# Nanobody substitutions against a DUF3197 domain-containing protein

The nanobody covered one face of a helix near the C-terminus of its target, a DUF3197 domain-containing protein from the Terrabacteria group, and reached onto the neighbouring strands. The helix presented mostly small or aliphatic side chains, while the strands mixed polar and nonpolar ones. All structures and binding outcomes described here were predicted by computation, and none was measured in an assay.

Target sequence: MELVGTRGAPRETLADLKDALKGLSFDQAVVTLVTDWQDQRKNARYAVFVRDGSRHILTMDAFGPRFGPEGDDALREMVEWFQARGVTHFYESVFPPSEYSGLFELDGAEATALLVATANPADPLLYIRRGYTSRM

Starting nanobody: EVQVVESGGGLVQPGGSLRLSCAASGFSLSDSAIVLGWYRQAPGNQHERVAIILSSGYTYYPDSVKGRFTISRDNAKNTGYLQMNSLKSEDTAVYYCAAINILDINPFYWGQGTQVTVSS

Computed backbone of the complex, before any changes:
């Protein structure tokens, strides 16, 4: 498990992610959006888990409306970036807010297994067209 | 090639118990890349995760079944189990075993499911 980025720093984390993904085979990549929303996305935070066979990359939570307009924009830009590179395997793993931070304290192998086992298919268009803005 | 087959479903009264089995073939449950999971689906709902066991032995249960359900495996028999105790009517669903290969793009290998009905 390669951990990249900085919690709550959307632009820095996105740049670190793109750098870490140099040389990845994007048509074989699986992207999982790791979030703590329950029934409302407007305060959600996102980390991103990317896997390609034996490579497993997890960002710190830096994306989504929890981190303001910049965090929301970075989430949309990240999903667009993956789509433009041919990623077709998008998933979402949802954790209760009380359990979310504990994910980053797990052993890398245990975190990987849990993220894979909790993943549900996701439609990337929901993240591109709408964005995650505060509507409260 | 990778296959799992569930068995042990049936009709049971509330408060009763059932033990589901998941026979694996084409791979070994002792493989460190393999996670075993039990999922359920009631009509009109998505799959709900009810138990996961990692190669390390770490287990995860949602609150809805925690304390009532126990996942286990027997590597010598290449078989996983779900012990379901204190069954409730809301546990009625088709139960699916899944072998989850964390190295595969499409990691889930589902069984065909076994019906569990909890009714008085």
């Amino acid at each position: 498990m390669e951990l990249v980025g900085t919690r709550g720093a959307p632009r820095e984390t996105l740049a670190d992610l793109k750098d870490a993904l140099k040389g990845l085979s994007f048509d074989q990549a699986v992207v999982t959006l790791v979030t703590d929303w329950q029934d409302q996305r407007k305060n959600a935070r996102y980390a991103v888990f990317v896997r390609d066979g034996s490579r497993h990359i997890l960002t710190m939570d830096a994306f989504g409306p929890r981190f303001g307009p910049e965090g929301d924009d970075a989430l949309r830009e990240m999903v667009e970036w993956f789509q433009a590179r041919g990623v077709t395997h998008f998933y979402e793993s949802v954790f209760p807010p009380s359990e979310y931070s504990g994910l980053f304290e797990l052993d890398g192998a245990e975190a990987t297994a849990l993220l894979v086992a909790t993943a549900n298919p996701a439609d990337p268009l929901l993240y591109i067209r709408r964005g995650y803005t505060s509507r409260m | 090639e990778v296959q799992v087959v569930e068995s042990g479903g049936g009709l049971v009264q509330p408060g009763g118990s059932l033990r589901l089995s998941c026979a694996a073939s084409g791979f070994s449950l002792s493989d460190s890349a393999i996670v075993l999971g039990w999922y359920r689906q009631a009509p009109g709902n998505q799959h709900e995760r009810v138990a996961i066991i990692l190669s390390s032995g770490y287990t995860y249960y949602p609150d809805s079944v925690k304390g009532r359900f126990t996942i286990s495996r027997d590597n010598a028999k290449n078989t996983g189990y779900l012990q379901m105790n204190s069954l409730k009517s809301e546990d009625t669903a088709v139960y699916y075993c899944a072998a989850i290969n964390i190295l595969d793009i499409n990691p889930f290998y589902w069984g065909q499911g076994t019906q569990v009905t909890v009714s008085s």

Numbering is sequential along each chain and follows no antibody scheme. Residues belong to the nanobody unless identified as the target's.

In the starting model, Val35 of CDR1 and Ile52, Leu54 and Tyr60 of CDR2 lay along the target helix between its Glu110 and Ala117, with framework residues Tyr39 and Arg49 at the helix end. CDR3 spanned helix and strands, reaching target Val30, Arg51 and His89. Each variant was made from, and compared with, the parent sequence, meaning the best design up to that point. Substitutions were carried forward only when a variant outperformed it.

## Asp104 to Ser and Asn106 to Ile

Changing Asp104 to Ser and Asn106 to Ile in CDR3 gave a variant that underperformed the parent sequence in silico. Position 104 kept its hydrogen bond to target Arg51, as it was made through the backbone. Asn106 had grazed target His89 and Tyr91, whereas Ile106 found no lasting partner. That loss may have mattered, but the substitutions were not separated.

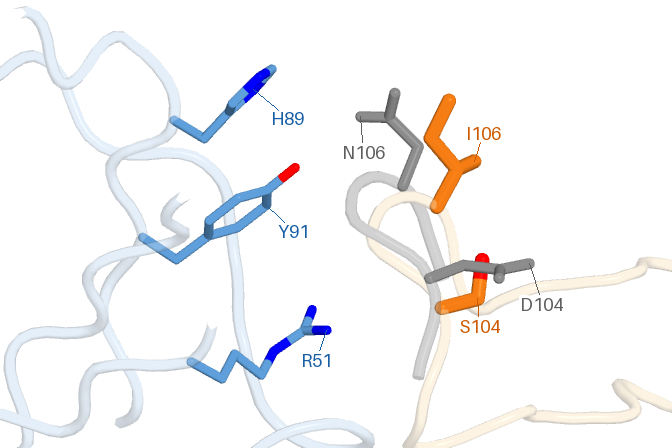
Asp104 to Ser and Asn106 to Ile, with old side chains in gray, new ones in orange, and target Arg51, His89 and Tyr91 in blue. The close-ups each come from a single predicted structure, whose polar contacts are dashed; the text counts only contacts that most of the models share.

## Leu103 to Asn and Phe108 to Lys

With Leu103 changed to Asn and Phe108 to Lys, both in CDR3, the variant outperformed the parent sequence in silico. Position 103 remained a glancing contact near target Gly53. Lys108 rested on target Ala117 as Phe had, and added hydrogen bonds to the backbone of target Val116 and Ala119. Carbonyls at the C-terminal end of a helix often lack partners, so a positively charged donor plausibly suited this spot. Both substitutions were carried forward.

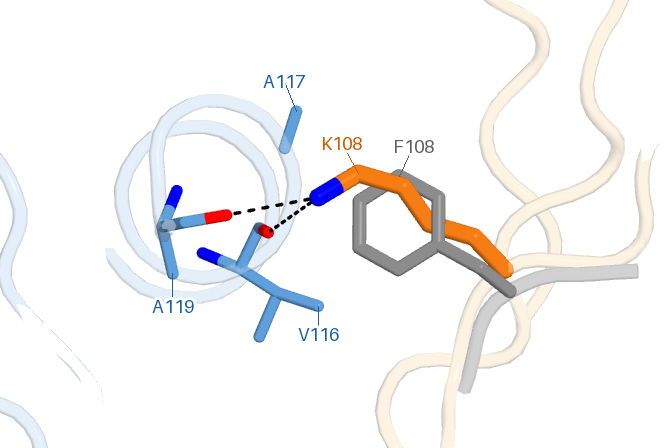
Phe108 to Lys beside target Val116, Ala117 and Ala119.

## Ile102 to Phe

The CDR3 substitution Ile102 to Phe underperformed in silico. Phe kept the packing on target Thr112 and Val116 and added target Ala113, but the backbone hydrogen bond to target Arg51 disappeared. Tyr58 also left target Glu110, and Lys108 lost its bond to target Val116. The ring may have been too bulky to fit without disturbing its neighbours.

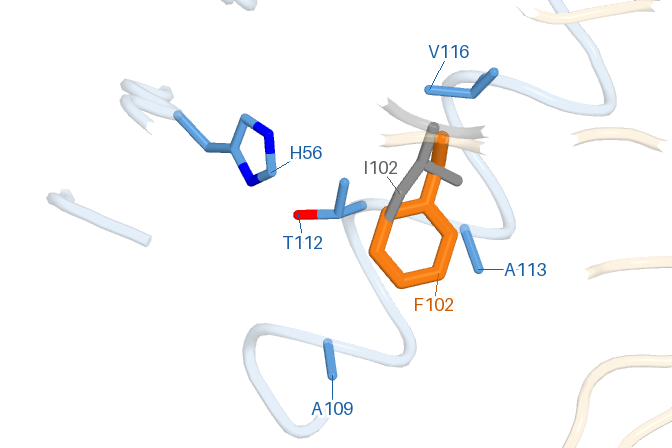
Ile102 to Phe with target Thr112, Ala113 and Val116.

## Lys108 to Ser

Shortening Lys108 to Ser made the design underperform the parent sequence in the predictions. Ser held no stable contact with the target, giving up both the backbone bonds at the helix end and the packing on target Ala117, while Ile52 came off target Leu114. Although Ser can donate a hydrogen bond, it probably lacked the reach.

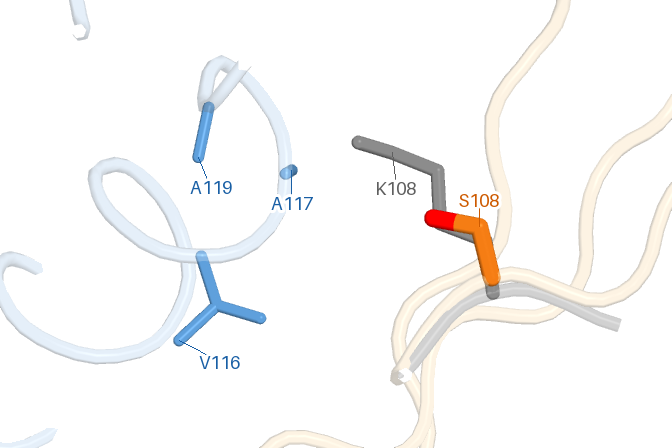
Lys108 to Ser near target Val116, Ala117 and Ala119.

## Asn103 to Leu and Lys108 to Asp

Reverting Asn103 to Leu while changing Lys108 to Asp underperformed by a wide margin in silico. The complex could not be modelled reliably, so no new contacts could be assigned. Leu103 had been compatible with the starting pose, making Asp the likelier cause: a carboxylate cannot donate hydrogen bonds to the carbonyls that Lys had engaged, and would tend to repel them.

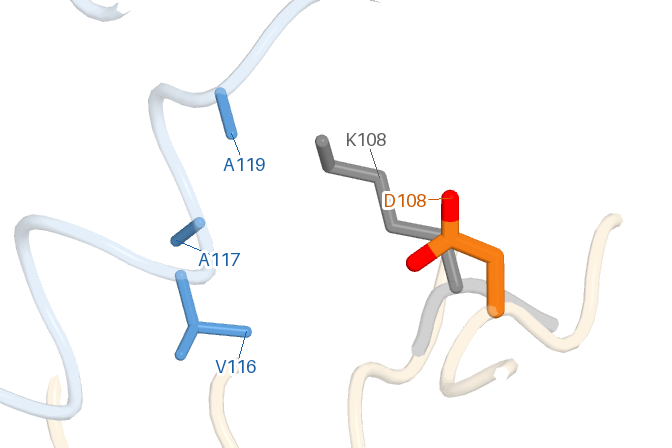
Lys108 to Asp with target Val116, Ala117 and Ala119.

## Tyr60 to Lys and Ile105 to His

A variant pairing Tyr60 to Lys in CDR2 with Ile105 to His in CDR3 underperformed in silico. Lys60 stayed on target Leu114 and formed a salt bridge with target Glu99. His105 kept target Val30 and hydrogen-bonded to the backbone of target Gln28, but no longer packed against target His89. Ser56 replaced Tyr58 against target Glu110, and Lys108 lost its bond to target Val116. The new polar contacts apparently did not repay these losses.

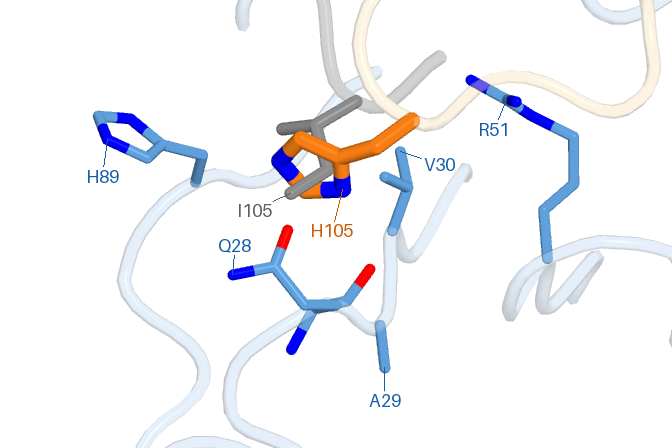
Ile105 to His among target Gln28, Val30, Arg51 and His89.

## Asn103 to Tyr and Lys108 to Tyr

Changing Asn103 to Tyr and Lys108 to Tyr left the design about level with the parent sequence in silico. Tyr108 only brushed the helix end and made none of the bonds Lys had, and Ile52, Tyr58 and Ile102 also lost contacts. However, Tyr103 settled against target His56, Tyr60 reached target Thr118, and Arg49 bonded to the backbone of target Ala117 and Ala119. Arg49 may thus have taken over the donor role. Neither substitution was kept.

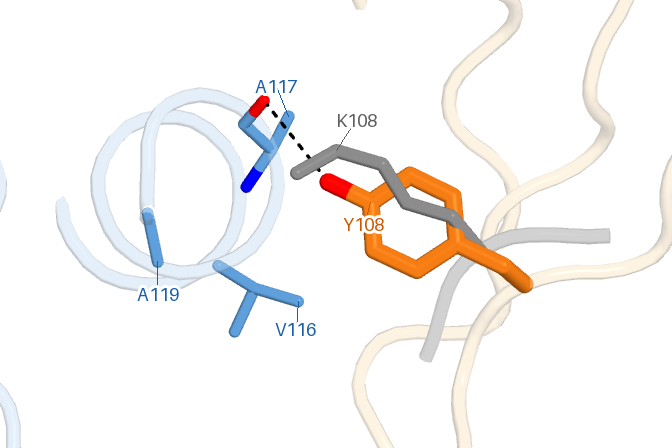
Lys108 to Tyr alongside target Val116, Ala117 and Ala119.

## Ile102 to Asn

Ile102 to Asn heavily underperformed the parent sequence in silico. The backbone bond to target Arg51 and the packing on target Thr112 survived, but the side chain traded target Val116 for target Ala113. Since Asn is close to Ile in size, the likely cost was placing a polar amide on a largely nonpolar patch.

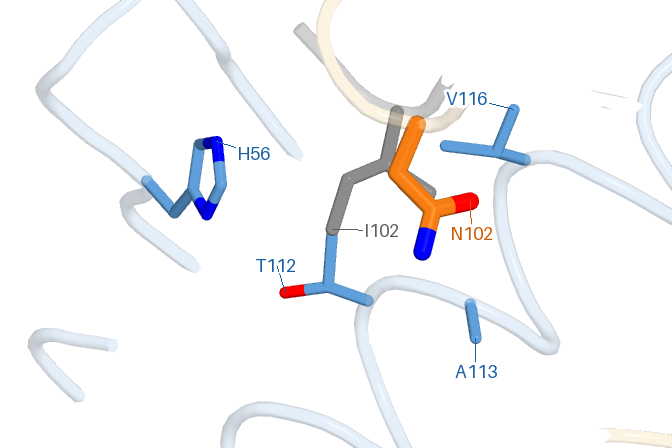
Ile102 to Asn with target His56, Thr112, Ala113 and Val116.

## Pro107 to Tyr and Lys108 to Glu

Together, Pro107 to Tyr and Lys108 to Glu in CDR3 greatly underperformed in the predictions. In the parent sequence, Pro107 sat on target Val116 and Lys108 bonded to the helix end, but no dependable pose emerged for the variant. Charge reversal beside the carbonyls, loss of proline's restraint on the loop, or both could have been responsible.

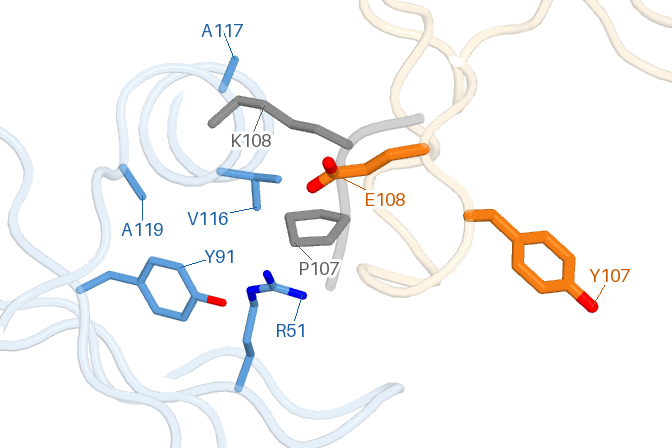
Pro107 to Tyr and Lys108 to Glu with target Tyr91, Val116, Ala117 and Ala119.

## Tyr58 to Ile and Asn101 to Phe

Combining Tyr58 to Ile in CDR2 with Asn101 to Phe in CDR3 outperformed the parent sequence in silico. Ile58 lay against target Glu110 as Tyr had, and position 101 had no persistent target contact before or after. Arg49 switched from packing against target Thr118 to hydrogen-bonding with it, while Ile102 left target Thr112. These contacts did not clearly explain the gain. Both substitutions entered the parent sequence.

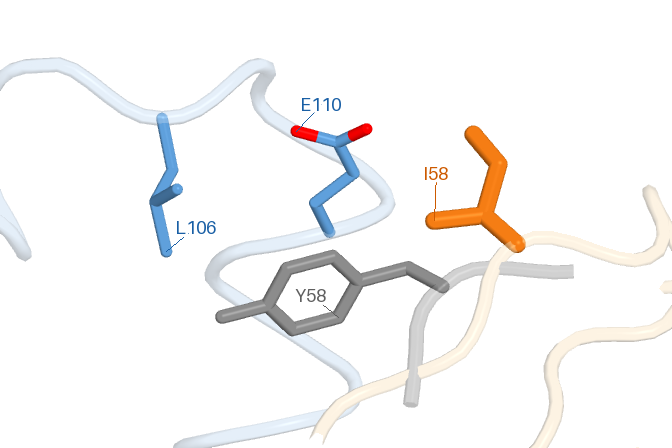
Tyr58 to Ile beside target Leu106 and Glu110.

## Leu54 to Glu and Ile102 to Trp

The variant carrying Leu54 to Glu in CDR2 and Ile102 to Trp underperformed severely in silico, and its placement on the target was uncertain. Leu54 had covered target Glu110 and Ala113, and Ile102 target Val116. Glu54 may have brought like charges together, while Trp probably aggravated the crowding suggested by Phe102.

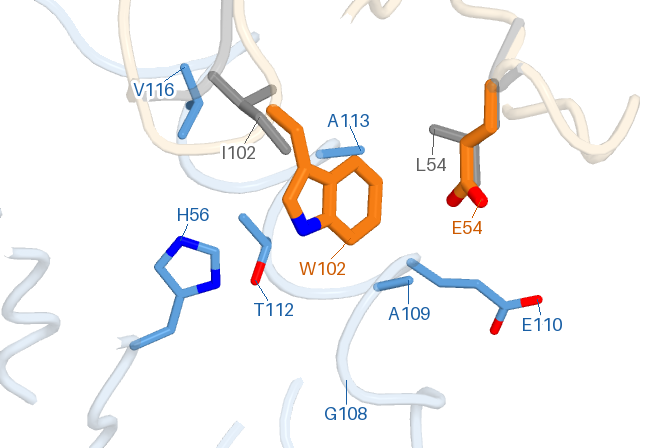
Leu54 to Glu and Ile102 to Trp, with the variant laid onto the earlier design's pose near target Glu110, Ala113 and Val116.

## Tyr60 to Arg

On its own, Tyr60 to Arg outperformed the parent sequence in silico and was carried forward. By this stage Tyr60 had been packing against and hydrogen-bonding to target Glu110. Arg made a salt bridge there and stretched across target Leu106, Glu110 and Leu114, although Leu54 lost its contact with that glutamate. A long side chain with a charged tip plausibly suited an acid flanked by leucines.

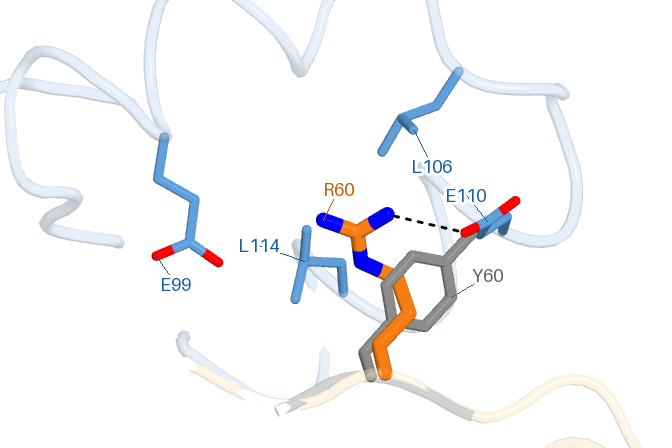
Tyr60 to Arg among target Glu99, Leu106, Glu110 and Leu114.

## Arg60 to Asn

Arg60 to Asn roughly matched the parent sequence in silico, and Arg was retained. Asn touched only target Leu114, Leu54 gained target Ala109, and Arg49 returned from bonding with target Thr118 to packing against it. The salt bridge therefore appeared dispensable, and part of the advantage of Arg may have come from removing the Tyr ring.

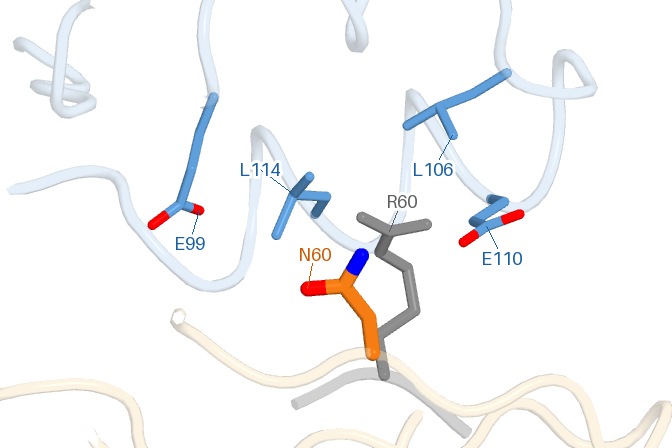
Arg60 to Asn with target Glu99, Leu106, Glu110 and Leu114.

## Asp104 to Asn and Lys108 to Glu

Substituting Asp104 to Asn and Lys108 to Glu caused the design to underperform sharply in silico. Asn104 preserved the backbone bond to target Arg51. Lys108 had been bonding to the backbone of target Ala117 and Ala119, whereas Glu108 made no lasting contact. The pose shifted, rearranging the contacts of Arg49 and CDR2 along the helix. Negative charge at 108 was again the likelier cause, though it was not tested alone.

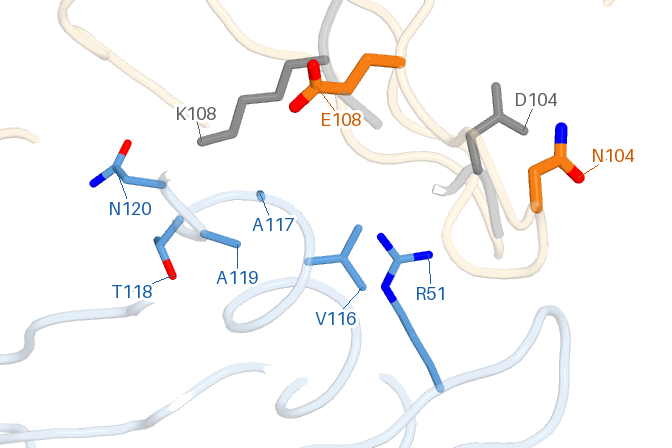
Asp104 to Asn and Lys108 to Glu with target Arg51, Ala117 and Ala119.

## Ile100 to Ala

Trimming Ile100 to Ala in CDR3 underperformed by a large margin in silico. Ile had packed against target Ala117, whereas Ala only skimmed that residue and target Val116. Asn106 also lost the hydrogen bond to target Tyr91 that it made in the parent sequence, while Leu54 regained target Glu110. Because an alanine on the target projects so little, the nanobody probably had to supply the bulk for close packing.

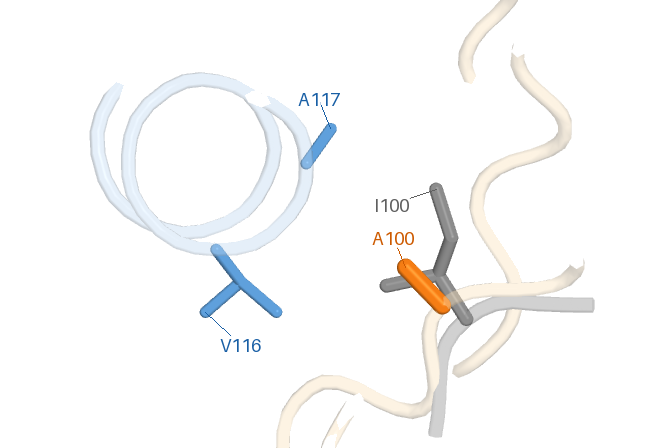
Ile100 to Ala beside target Val116 and Ala117.

## Arg60 to Tyr and Asn103 to Leu

The double reversion of Arg60 to Tyr and Asn103 to Leu strongly underperformed the parent sequence in silico. Tyr60 kept target Leu114 but lost target Leu106 and Glu110. Asn103 had come to pack against target Gly53, which Leu only grazed, and Arg49 lost its bond to target Thr118. The result agreed with the earlier preference for Arg over Tyr, leaving the share of position 103 unresolved.

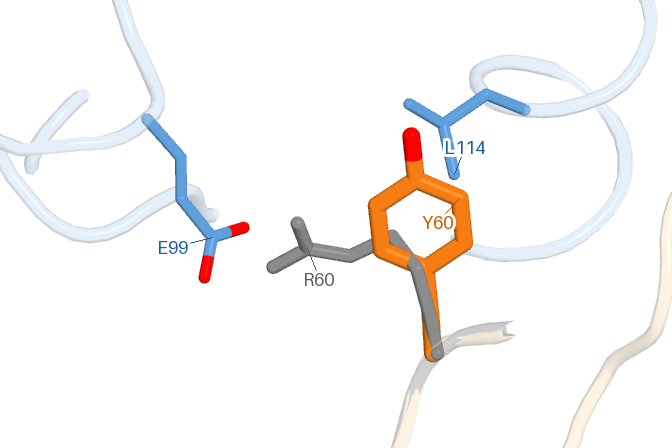
Arg60 to Tyr near target Glu99 and Leu114, with the old binder laid onto the new pose.

## Ile58 to Tyr and Asn103 to Tyr

In silico, the variant with Ile58 to Tyr and Asn103 to Tyr greatly underperformed. Tyr58 met target Glu110 more loosely than Ile had, and position 103 moved from target Gly53 to target His56. Arg60 turned toward target Phe95 and Glu99, Ile52 left target Leu114, and Arg49 lost its bond to target Thr118. Tyr103 had earlier appeared in a neutral variant, which cast some suspicion on Tyr58, although the backgrounds differed.

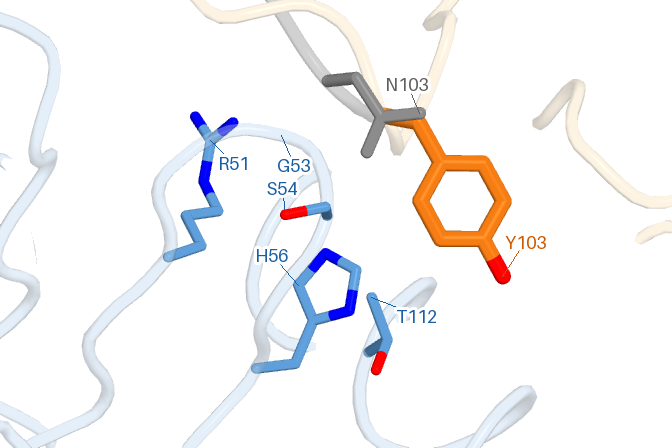
Asn103 to Tyr among target Arg51, Gly53, Ser54 and His56.

## Ile100 to Gln and Asn106 to Ile

Ile100 to Gln with Asn106 to Ile underperformed the parent sequence by a wide margin in silico. Gln100 lay on target Val116 instead of target Ala117, and Ile106 forfeited the hydrogen bond to target Tyr91. The Arg60 salt bridge and the Arg49 bond to target Thr118 also went, and new helix contacts from Val35, Leu54 and Ser56 did not compensate. Earlier variants suggested that either substitution could have contributed.

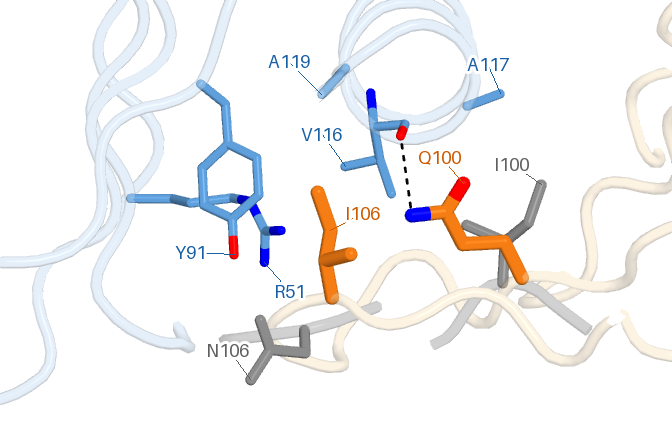
Ile100 to Gln and Asn106 to Ile with target Tyr91, Val116 and Ala117.

## The resulting design

The best design carried Tyr58 to Ile, Tyr60 to Arg, Asn101 to Phe, Leu103 to Asn and Phe108 to Lys. It far outperformed the starting nanobody in silico, and its interface was predicted with confidence.

Final nanobody: EVQVVESGGGLVQPGGSLRLSCAASGFSLSDSAIVLGWYRQAPGNQHERVAIILSSGITRYPDSVKGRFTISRDNAKNTGYLQMNSLKSEDTAVYYCAAIFINDINPKYWGQGTQVTVSS

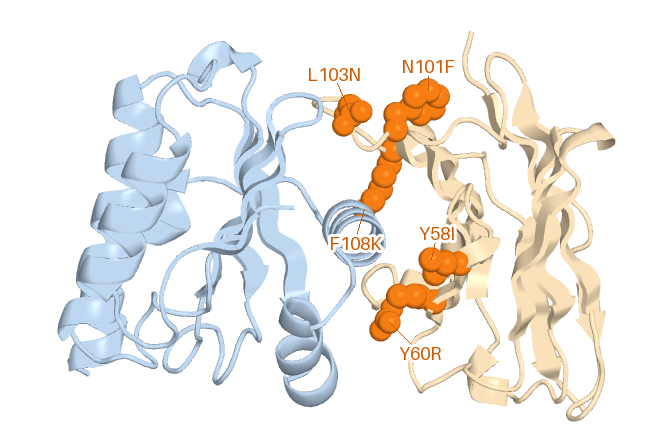
The whole final complex, with the target in pale blue, the nanobody in pale orange and the side chains that differ from the start as orange spheres.

## What the target wanted from a binder

At the end of the target helix, the predictions favored long hydrogen-bond donors. Lys108 engaged the backbone of target Ala117 and Ala119, supported by Tyr39 on target Ala117 and Arg49 on target Thr118 and Glu99. On the helix face they favored medium-sized aliphatic side chains, most clearly Ile100 against target Ala117 and Ile102 against target Val116.

CDR2 covered target Glu110, Ala113 and Leu114 with Ile52, Leu54 and Ile58, while position 60 was about equally well served by Arg or Asn. On the strands, the CDR3 backbone bonded to target Arg51, Ile105 packed against target Val30 and His89, and polar Asn106 and rigid Pro107 met target Tyr91. Ile58, Phe101 and Asn103 arrived in paired substitutions, so their individual value remained unknown.

The predictions disfavored shrinking Ile100, making position 102 polar or aromatic, shortening Lys108 to Ser and having Tyr at 60. Paired variants also argued against Glu54, Gln100, His105 and Ile106, and most consistently against an acidic side chain at 108, facing the carbonyls of the target helix.